Our target was GldD, a gliding motility lipoprotein from the Flavobacteriaceae. The site lay across a face of its β-strands, an adjoining helical stretch and nearby loops. We worked with modelled complexes, so every structure and binding outcome here was predicted rather than measured.

The target sequence was: MKKIRFSIFIIPFIFLYACTDDVLPKPKAFLRLEYPETLYQKVVSDCPYSFQVSQSSIVEFENNCWMKINYPKLKATIHITYRRVNNNLDEVLREVEKLTFEHTVKADGIGIGQPFENNEGKVYGKIINIEGDVASNLQFHATDSVKNVLYGTLYFDIKPNYDSIIPAIDYIEKDIKNLMESVEWK

The starting nanobody, numbered sequentially along its chain, was: QVQLVESGGGSVQAGGSLRLSCAASGNTSRIKIVGWFRQGPGKEREGVASILTRDGRTYYTDSVKGRFTISQDNAKNTIYLQMNSLKPEDTAMYFCAGSSFPGFFGLREEDYAYWGRGTQVTVSS

Folding the sequences together gives this model.
Amino acid sequence: MKKIRFSIFIIPFIFLYACTDDVLPKPKAFLRLEYPETLYQKVVSDCPYSFQVSQSSIVEFENNCWMKINYPKLKATIHITYRRVNNNLDEVLREVEKLTFEHTVKADGIGIGQPFENNEGKVYGKIINIEGDVASNLQFHATDSVKNVLYGTLYFDIKPNYDSIIPAIDYIEKDIKNLMESVEWK
Amino acid sequence: QVQLVESGGGSVQAGGSLRLSCAASGNTSRIKIVGWFRQGPGKEREGVASILTRDGRTYYTDSVKGRFTISQDNAKNTIYLQMNSLKPEDTAMYFCAGSSFPGFFGLREEDYAYWGRGTQVTVSS
């Protein structure tokens, strides 16, 4: 009878080993907790385009349907310009590529570019990631291939350490992809 | 609400030097690029040099490379254009300009929303 009671005490001790605490929390939670899921809203204006932006961003309209999309908590801004094209689309697109090339001075790496195509919405373009200490690490354009060109760049207000801003770049890139997917020409 | 004021213009003989200053006041945090432009007699206004205020990176038109240097003094909110080895072809009204759109870093006049009144530079042979 006394041996059975002692054996029962040992069994609870075995269960404590099965619930061990020897594994430290993985550092992955640090990266995930910094950037919450984005909710979007449509930008409403008299401009010949519309798209969606982060609900946590602040839109500032400028002349000629240019705009800024501010991320105050990230100290970052997407700068967007608009051009109406009159029979010179190839020239305008070559200018966009030239501006991209001029930003690559002292780049550590340049992505090939991620082509974007939405035939239903007539939205065609590219997103380019530029690594290193450059003026802008993300650039994009969107066009209907006939008369409308949007050109955008991501800019940080303070000279960034590139490694420290990679998570912010990746976070905002998702918003840029959603922006391009949501473009409507008017 | 941004004001740009040029100074340092004048007359100089060919081969001489001048330093232009552009003093910024008002809401200067909006200025991401400062550029110098010039307009010679009977000519279109052209870009000369620009500087990205965040990190000091510069751009120059080919005709001034190696002779002109753009620089900044953030403590004074002032941008300088040091002009060396001046030629008669450099004779122009020089304008300081500011942009709030850093993605178009360069010398396109259309990218600059804020303009000074200009300062005259005359280079005699």
């Amino acid at each position: 009878m006394k041996k059975i009671r002692f054996s029962i005490f040992i069994i609870p001790f075995i269960f404590l080993y099965a619930c061990t605490d020897d594994v430290l929390p993985k550092p992955k939670a640090f990266l995930r907790l910094e950037y919450p899921e984005t909710l979007y809203q449509k930008v409403v204006s008299d401009c010949p385009y519309s798209f969606q932006v982060s609900q946590s961003s602040i839109v500032e309209f400028e002349n000629n349907c240019w705009m800024k999309i501010n991320y105050p908590k990230l100290k970052a801004t997407i700068h967007i310009t608009y051009r109406r094209v009159n029979n010179n689309l190839d020239e305008v697109l070559r200018e966009v590529e030239k501006l991209t090339f001029e930003h690559t001075v002292k780049a550590d790496g340049i992505g090939i570019g991620q082509p974007f195509e939405n035939n239903e919405g007539k939205v065609y373009g590219k997103i380019i990631n530029i690594e290193g200490d450059v003026a802008s690490n993300l650039q994009f354009h969107a066009t209907d291939s006939v008369k409308n060109v949007l050109y955008g760049t991501l800019y940080f207000d303070i000279k960034p350490n590139y490694d420290s801003i990679i998570p912010a770049i990746d976070y905002i890139e998702k918003d840029i992809k959603n922006l391009m997917e949501s473009v409507e020409w008017k | 609400q941004v004001q740009l004021v040029e100074s340092g213009g004048g007359s100089v003989q060919a081969g001489g030097s001048l330093r232009l200053s552009c003093a910024a006041s008002g809401n200067t945090s909006r200025i991401k690029i400062v550029g110098w432009f010039r307009q010679g007699p009977g000519k279109e206004r052209e870009g000369v040099a620009s500087i990205l205020t965040r990190d000091g990176r510069t751009y120059y038109t080919d005709s001034v490379k190696g002779r002109f240097t753009i620089s900044q003094d953030n403590a004074k909110n002032t941008i300088y254009l040091q002009m060396n080895s001046l030629k008669p072809e450099d004779t122009a009204m020089y304008f300081c300009a500011g942009s709030s759109f850093p993605g178009f870093f360069g010398l396109r006049e259309e990218d600059y929303a804020y303009w000074g009144r200009g300062t005259q530079v005359t280079v005699s042979s």

In the starting model, the nanobody's CDR3 lay across the strands, with its Phe101 against the target's Trp66, His79 and their neighbors. CDR2 sat by the target's Ala135 and Tyr155, while Arg30 of CDR1 paired with the target's Glu60 and Glu62. Each mutant was made from the best design so far, the template, and compared with it. Substituted residues always belonged to the nanobody, and their contact partners to the target.

We began in CDR3 with phenylalanine 105 to histidine, which the calculation disfavored. The phenylalanine had only grazed Glu102 and His103, whereas the histidine hydrogen-bonded to Glu102. But the nanobody's Leu52 and Arg54 lost packing around the target's Tyr155 and Asp157, which may have outweighed the new bond.

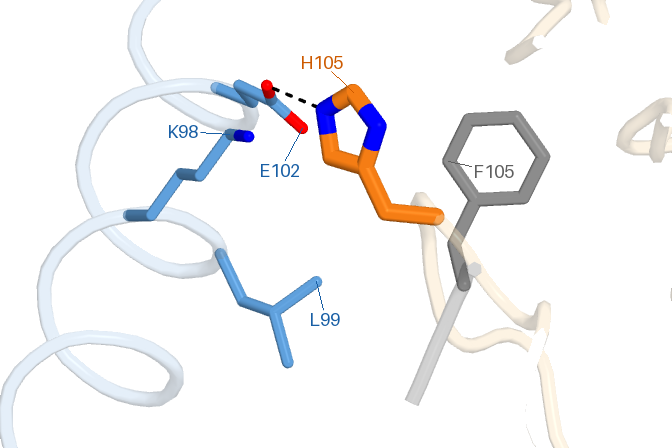
Phenylalanine 105 to histidine is shown by the target's Lys98, Leu99 and Glu102, with the old binder laid onto the new pose, the old side chain gray, the new orange and target residues blue. Dashes in these pictures mark polar contacts in a single prediction; the text follows the consensus of the predictions, so the two can differ.

Arginine 57 to isoleucine, in CDR2, was favored by the calculation and became the template. The arginine had made a salt bridge and a backbone hydrogen bond with Asp133, while the isoleucine merely brushed Ala135. The benefit was probably indirect, perhaps through a new hydrogen bond from the nanobody's Asp55 to the target's Tyr155.

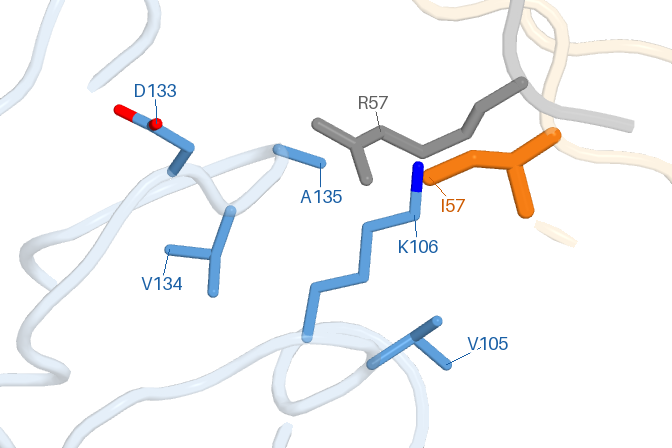
Arginine 57 to isoleucine is shown with the target's Asp133, Val134 and Ala135.

Changing glutamate 110 to alanine in CDR3 left the prediction about the same, so the template stayed. Both side chains hardly reached Trp66, suggesting that this position contributed little.

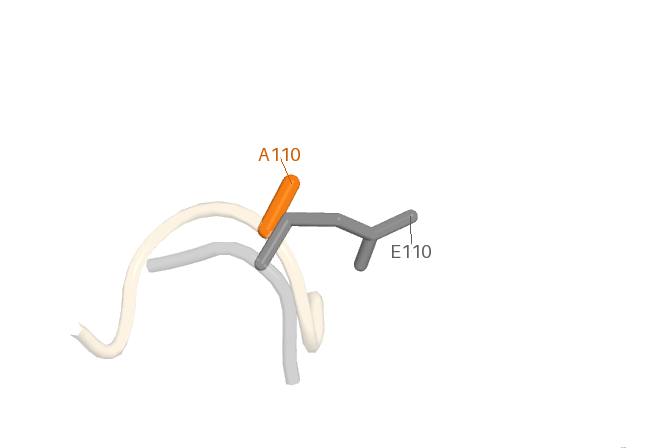
Glutamate 110 to alanine is shown with no target residue close enough to draw.

The calculation strongly disfavored arginine 54 to tyrosine. This CDR2 arginine had packed against Tyr155, Ile158 and Lys159, and hydrogen-bonded to Tyr155 and the backbone of Phe156. Tyrosine kept some packing but neither bond, probably because a rigid ring could not mimic a flexible chain tipped with hydrogen-bond donors.

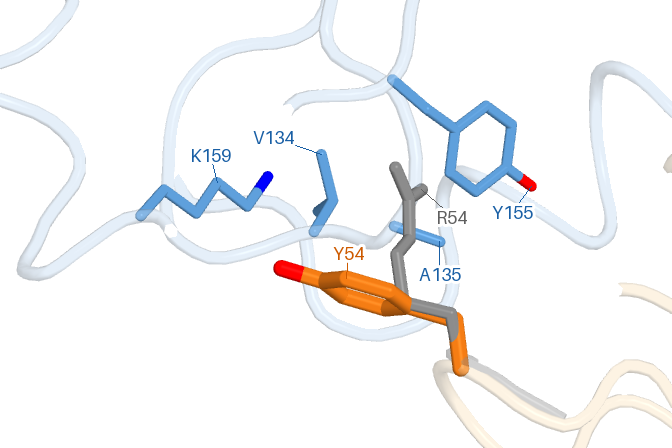
Arginine 54 to tyrosine is shown by the target's Ala135, Tyr155 and Lys159, with the old binder laid onto the new pose.

The next mutant combined aspartate 55 to threonine, serine 100 to asparagine and phenylalanine 101 to tryptophan, and was strongly disfavored. In the template, these residues had supplied hydrogen bonds to Tyr155 and Lys68 and broad packing on the strands. The mutant could not be placed reliably on the target, and no single substitution could be blamed.

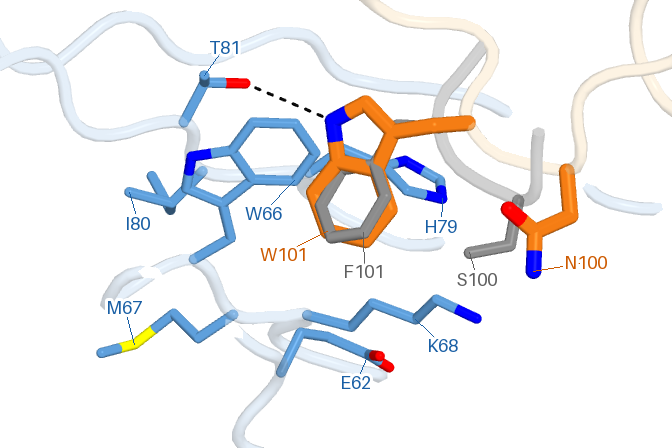
Serine 100 to asparagine and phenylalanine 101 to tryptophan are shown with the target's Trp66, Lys68 and His79.

Leucine 52 to valine, in CDR2, was also heavily disfavored by the calculation. Leucine had rested on Tyr155, but the shorter valine made no consistent contact, and the nanobody's Asp55 lost its bond to that same tyrosine. In this pose, the extra reach seemed to matter.

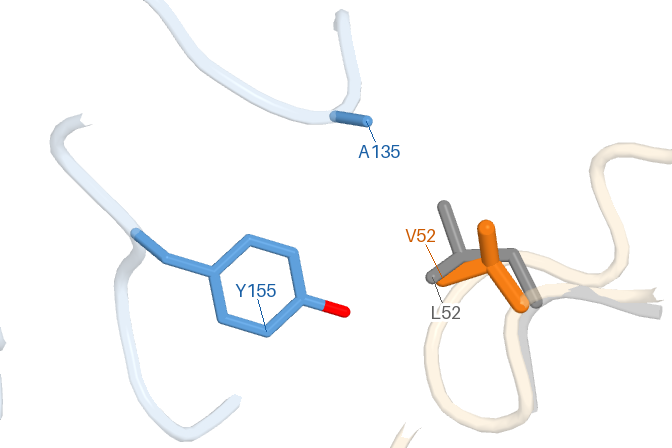
Leucine 52 to valine is shown with the target's Ala135 and Tyr155.

Together, arginine 30 to asparagine, phenylalanine 101 to methionine and phenylalanine 105 to arginine were disfavored by a wide margin. Asn30 gave up the salt bridges to Glu60 and Glu62, and Met101 no longer covered Met67 or Thr81. Arg105 paired with Glu102 but sat near the like-charged Lys98. Any of these could have contributed.

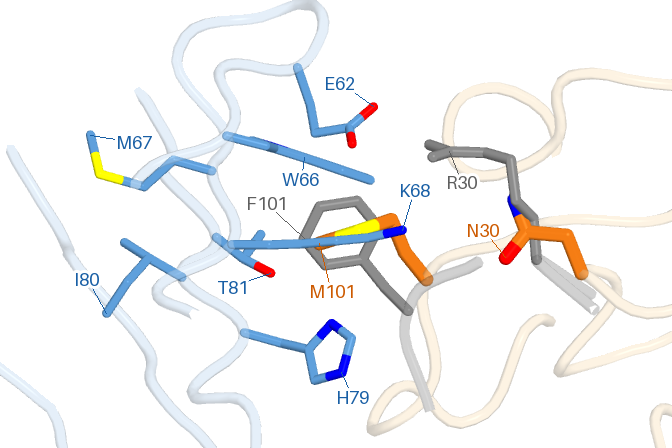
Arginine 30 to asparagine and phenylalanine 101 to methionine are shown with the target's Glu62, Trp66, Lys68 and His79.

With arginine 54 to methionine, the calculation disfavored the mutant. Methionine still lay against Tyr155, but lost the hydrogen bonds and the packing on Ile158 and Lys159. Flexibility alone apparently could not replace the arginine's polar tip.

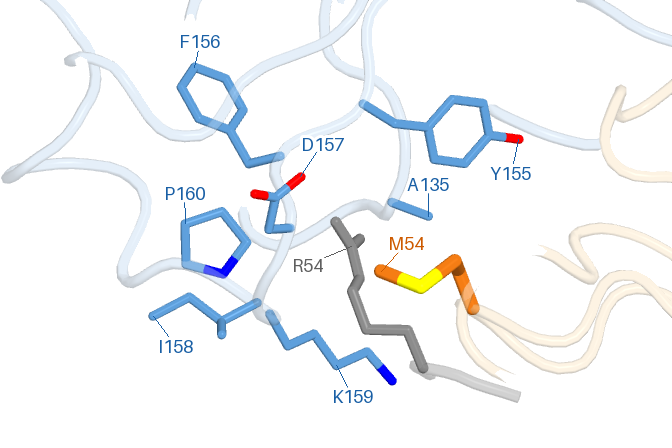
Arginine 54 to methionine is shown with the target's Tyr155, Phe156, Ile158 and Lys159.

Proline 102 to tyrosine, phenylalanine 104 to tryptophan and arginine 108 to tryptophan, all in CDR3, were disfavored as a group. Tyr102 kept the packing on His79 and Tyr155, Trp104 hydrogen-bonded to Thr81 and reached Val96 and Leu99, and Trp108 replaced a like-charge approach to Arg83 with packing. These contacts did not explain the result, though the nanobody's Arg30 and Arg54 each lost ground elsewhere.

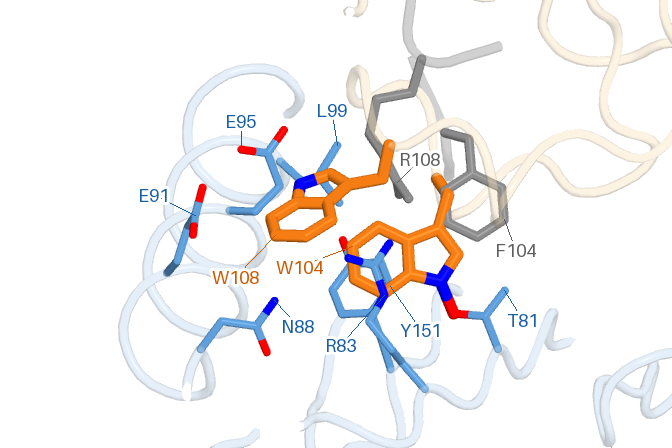
Phenylalanine 104 and arginine 108, each changed to tryptophan, are shown with the target's Thr81, Arg83, Glu95 and Leu99.

Arginine 54 to phenylalanine was strongly disfavored by the calculation. The ring packed on Ala135, Tyr155 and Lys159, and the backbone bonded to Lys159, but the arginine's hydrogen bonds were gone. Every replacement here had lost those bonds, and the rigid rings fared worse than methionine.

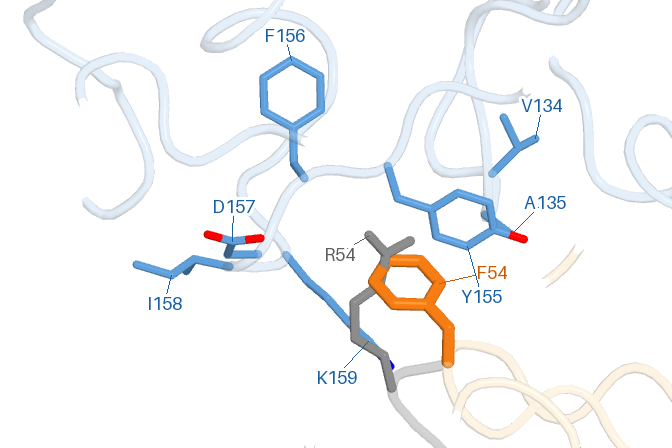
Arginine 54 to phenylalanine is shown with the target's Ala135, Tyr155, Phe156 and Lys159.

We then combined arginine 30 to phenylalanine, leucine 52 to valine and phenylalanine 101 to tryptophan, which the calculation sharply disfavored. No trustworthy pose emerged to compare with the old salt bridges and packing. Val52 had already been costly alone, so the result could not be pinned on either new ring.

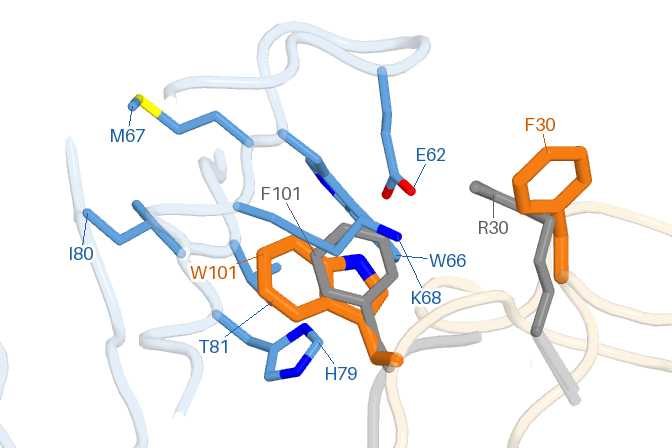
Arginine 30 to phenylalanine and phenylalanine 101 to tryptophan are shown with the target's Glu62, Trp66, Lys68 and His79.

On its own, serine 100 to asparagine was disfavored. Serine had bonded to Lys68 through both backbone and side chain, and asparagine kept only the backbone bond. The nanobody's Leu52 and Asp55 also lost contacts with the target's Tyr155, so the small hydroxyl probably fitted this pose better.

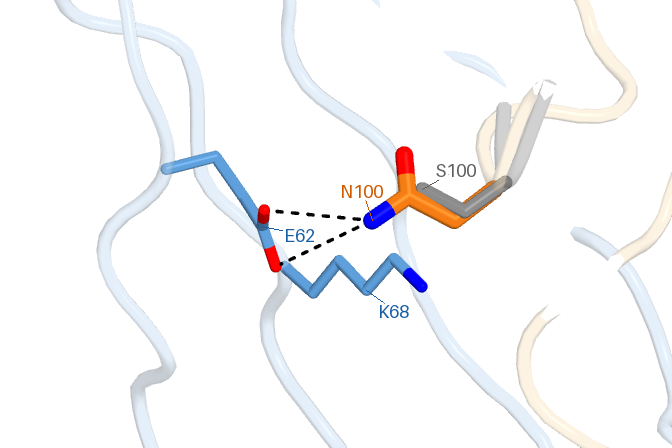
Serine 100 to asparagine is shown with the target's Glu62 and Lys68.

In CDR1, lysine 32 to tyrosine was favored by the calculation and gave us a new template. Lysine had scarcely met Tyr155, whereas tyrosine packed on both His79 and Tyr155, plausibly because a flat ring suited those aromatic neighbors. The nanobody's Asp55 gained a hydrogen bond to the target's His103. Losing the nanobody's Leu52 contact with Tyr155 and its Arg30 bridge to Glu62 was tolerated.

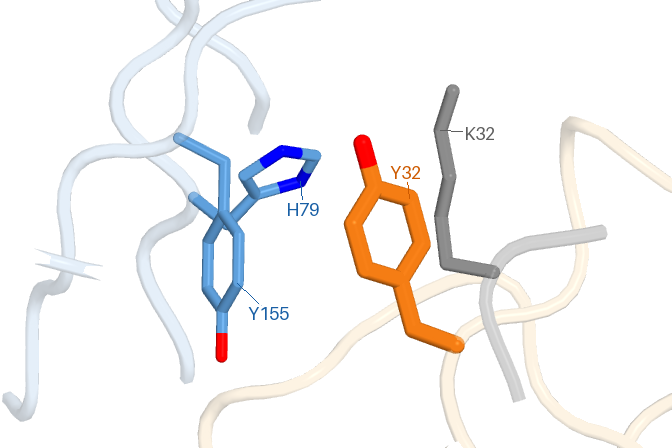
Lysine 32 to tyrosine is shown with the target's His79 and Tyr155.

The calculation favored the combination of arginine 30 to serine, glycine 103 to valine and glycine 106 to arginine, and all three were carried forward. Position 30 had no lasting contact before or after. The glycines had offered little, but Val103 packed on Trp66, and Arg106 lay along Leu99 and formed a salt bridge with Glu102. The nanobody's Phe104 and Phe105 also gained helical contacts, at Glu95 and Glu91 respectively. The credit could not be divided among the substitutions.

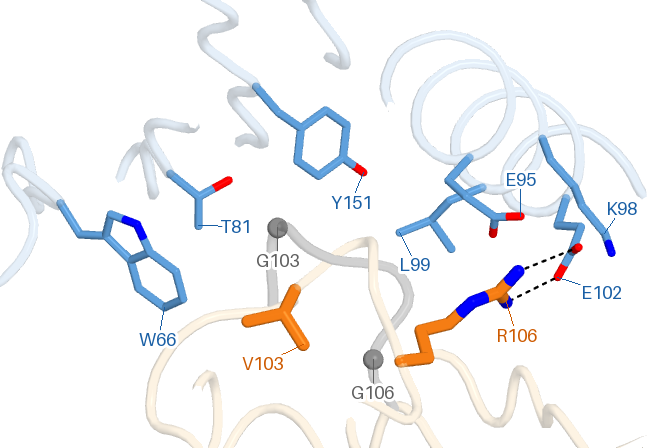
Glycine 103 to valine and glycine 106 to arginine are shown with the target's Trp66, Leu99 and Glu102.

For serine 99 to histidine, in CDR3, the calculation was essentially indifferent, and we kept the template. Histidine packed on Trp66, which serine had only skimmed, but the nanobody's Phe104 left the target's Glu95, perhaps cancelling the gain.

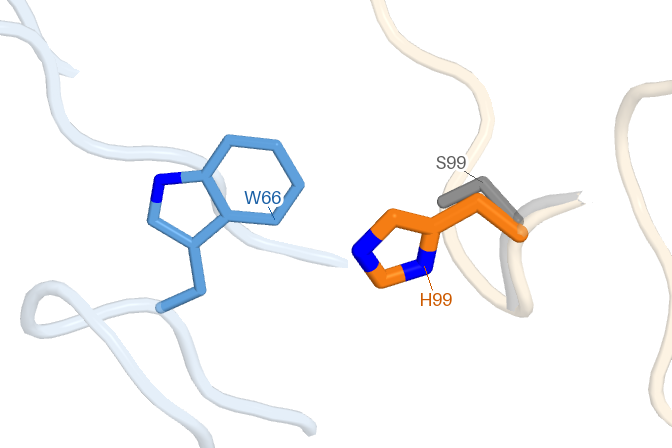
Serine 99 to histidine is shown with the target's Trp66.

Aspartate 111 to phenylalanine, also in CDR3, was strongly disfavored. Aspartate had packed on Trp66 and formed a salt bridge with Arg83. Phenylalanine touched both but could not pair with the charge, which suggested that the acid mattered more than bulk.

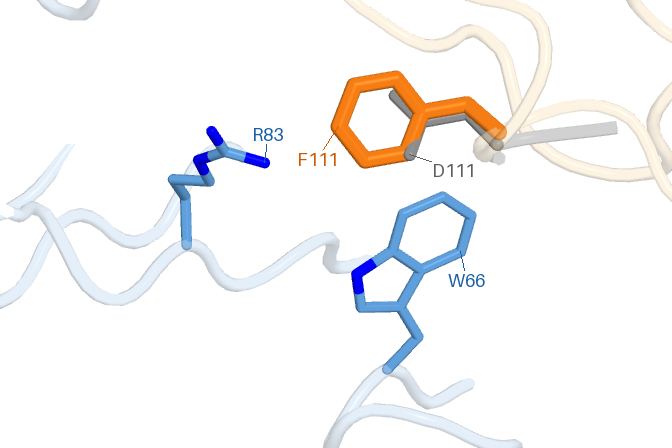
Aspartate 111 to phenylalanine is shown with the target's Trp66 and Arg83.

Changing tyrosine 32 back to lysine was heavily disfavored by the calculation. The packing on His79 and Tyr155 dwindled to a slight touch on Tyr155, the pose shifted, and the nanobody's Asp55 lost its hold on the target's His103. The ring thus appeared to help position CDR2 as well.

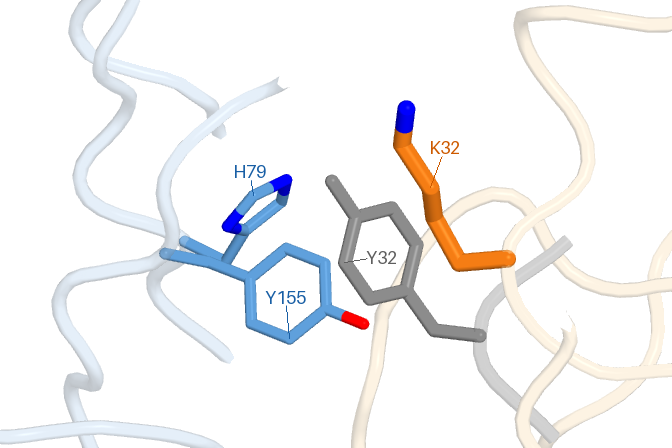
Tyrosine 32 to lysine is shown with the target's His79 and Tyr155.

A mutant with aspartate 55 to leucine, phenylalanine 104 to tyrosine and aspartate 111 to threonine was strongly disfavored. Leu55 kept some packing but could not hydrogen-bond to His103 or Tyr155. Tyr104 touched Leu99 in place of Val92, Glu95, Val96 and Tyr151, and Thr111 lost the salt bridge to Arg83. That last loss echoed the phenylalanine mutant, though each substitution may have played a part.

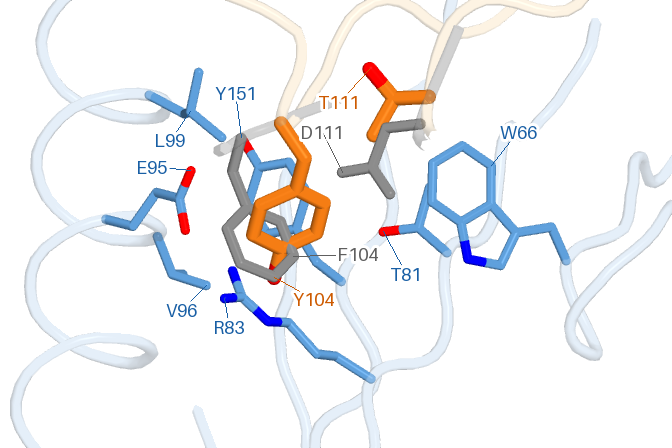
Phenylalanine 104 to tyrosine and aspartate 111 to threonine are shown with the target's Trp66, Arg83, Val96 and Tyr151.

The best design overall therefore carried Ser30, Tyr32, Ile57, Val103 and Arg106. The calculation favored it by a large margin over the start, and its interface was predicted with confidence.

Its sequence was: QVQLVESGGGSVQAGGSLRLSCAASGNTSSIYIVGWFRQGPGKEREGVASILTRDGITYYTDSVKGRFTISQDNAKNTIYLQMNSLKPEDTAMYFCAGSSFPVFFRLREEDYAYWGRGTQVTVSS

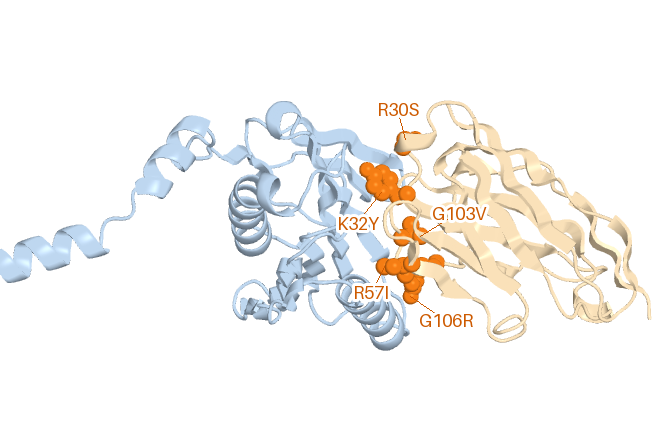
The whole final complex is shown with the target pale blue, the binder pale orange and side chains that differ from the start as orange spheres.

So what did this target want? On its strands, the predictions favored ring packing and compact hydrophobic groups: the nanobody's Tyr32 and Pro102 against His79 and Tyr155, its Phe101 across the patch from Glu62 to Thr81, and its Val103 on Trp66. Along the target's helical stretch, the favored design laid Phe104 and Phe105 against Val92 and Glu95, and Ile57 against Glu102 and His103. Matched polar groups completed the interface: the nanobody's Asp111 with Arg83, Arg106 with Glu102, Arg108 with Glu91, and Asp55 with His103 and Tyr155. Of all these, Tyr32, Ile57 and Asp111 had the clearest support from single substitutions.

The predictions argued against lysine at the nanobody's position 32 and against removing the acid at 111. On earlier templates, they also disfavored shortening Leu52, enlarging Ser100, putting histidine at 105 and replacing Arg54, especially with a ring. Extra bulk or a new hydrogen bond was not enough in itself, and the calculation generally preferred side chains that matched their local partners while keeping the target's Tyr155 well engaged.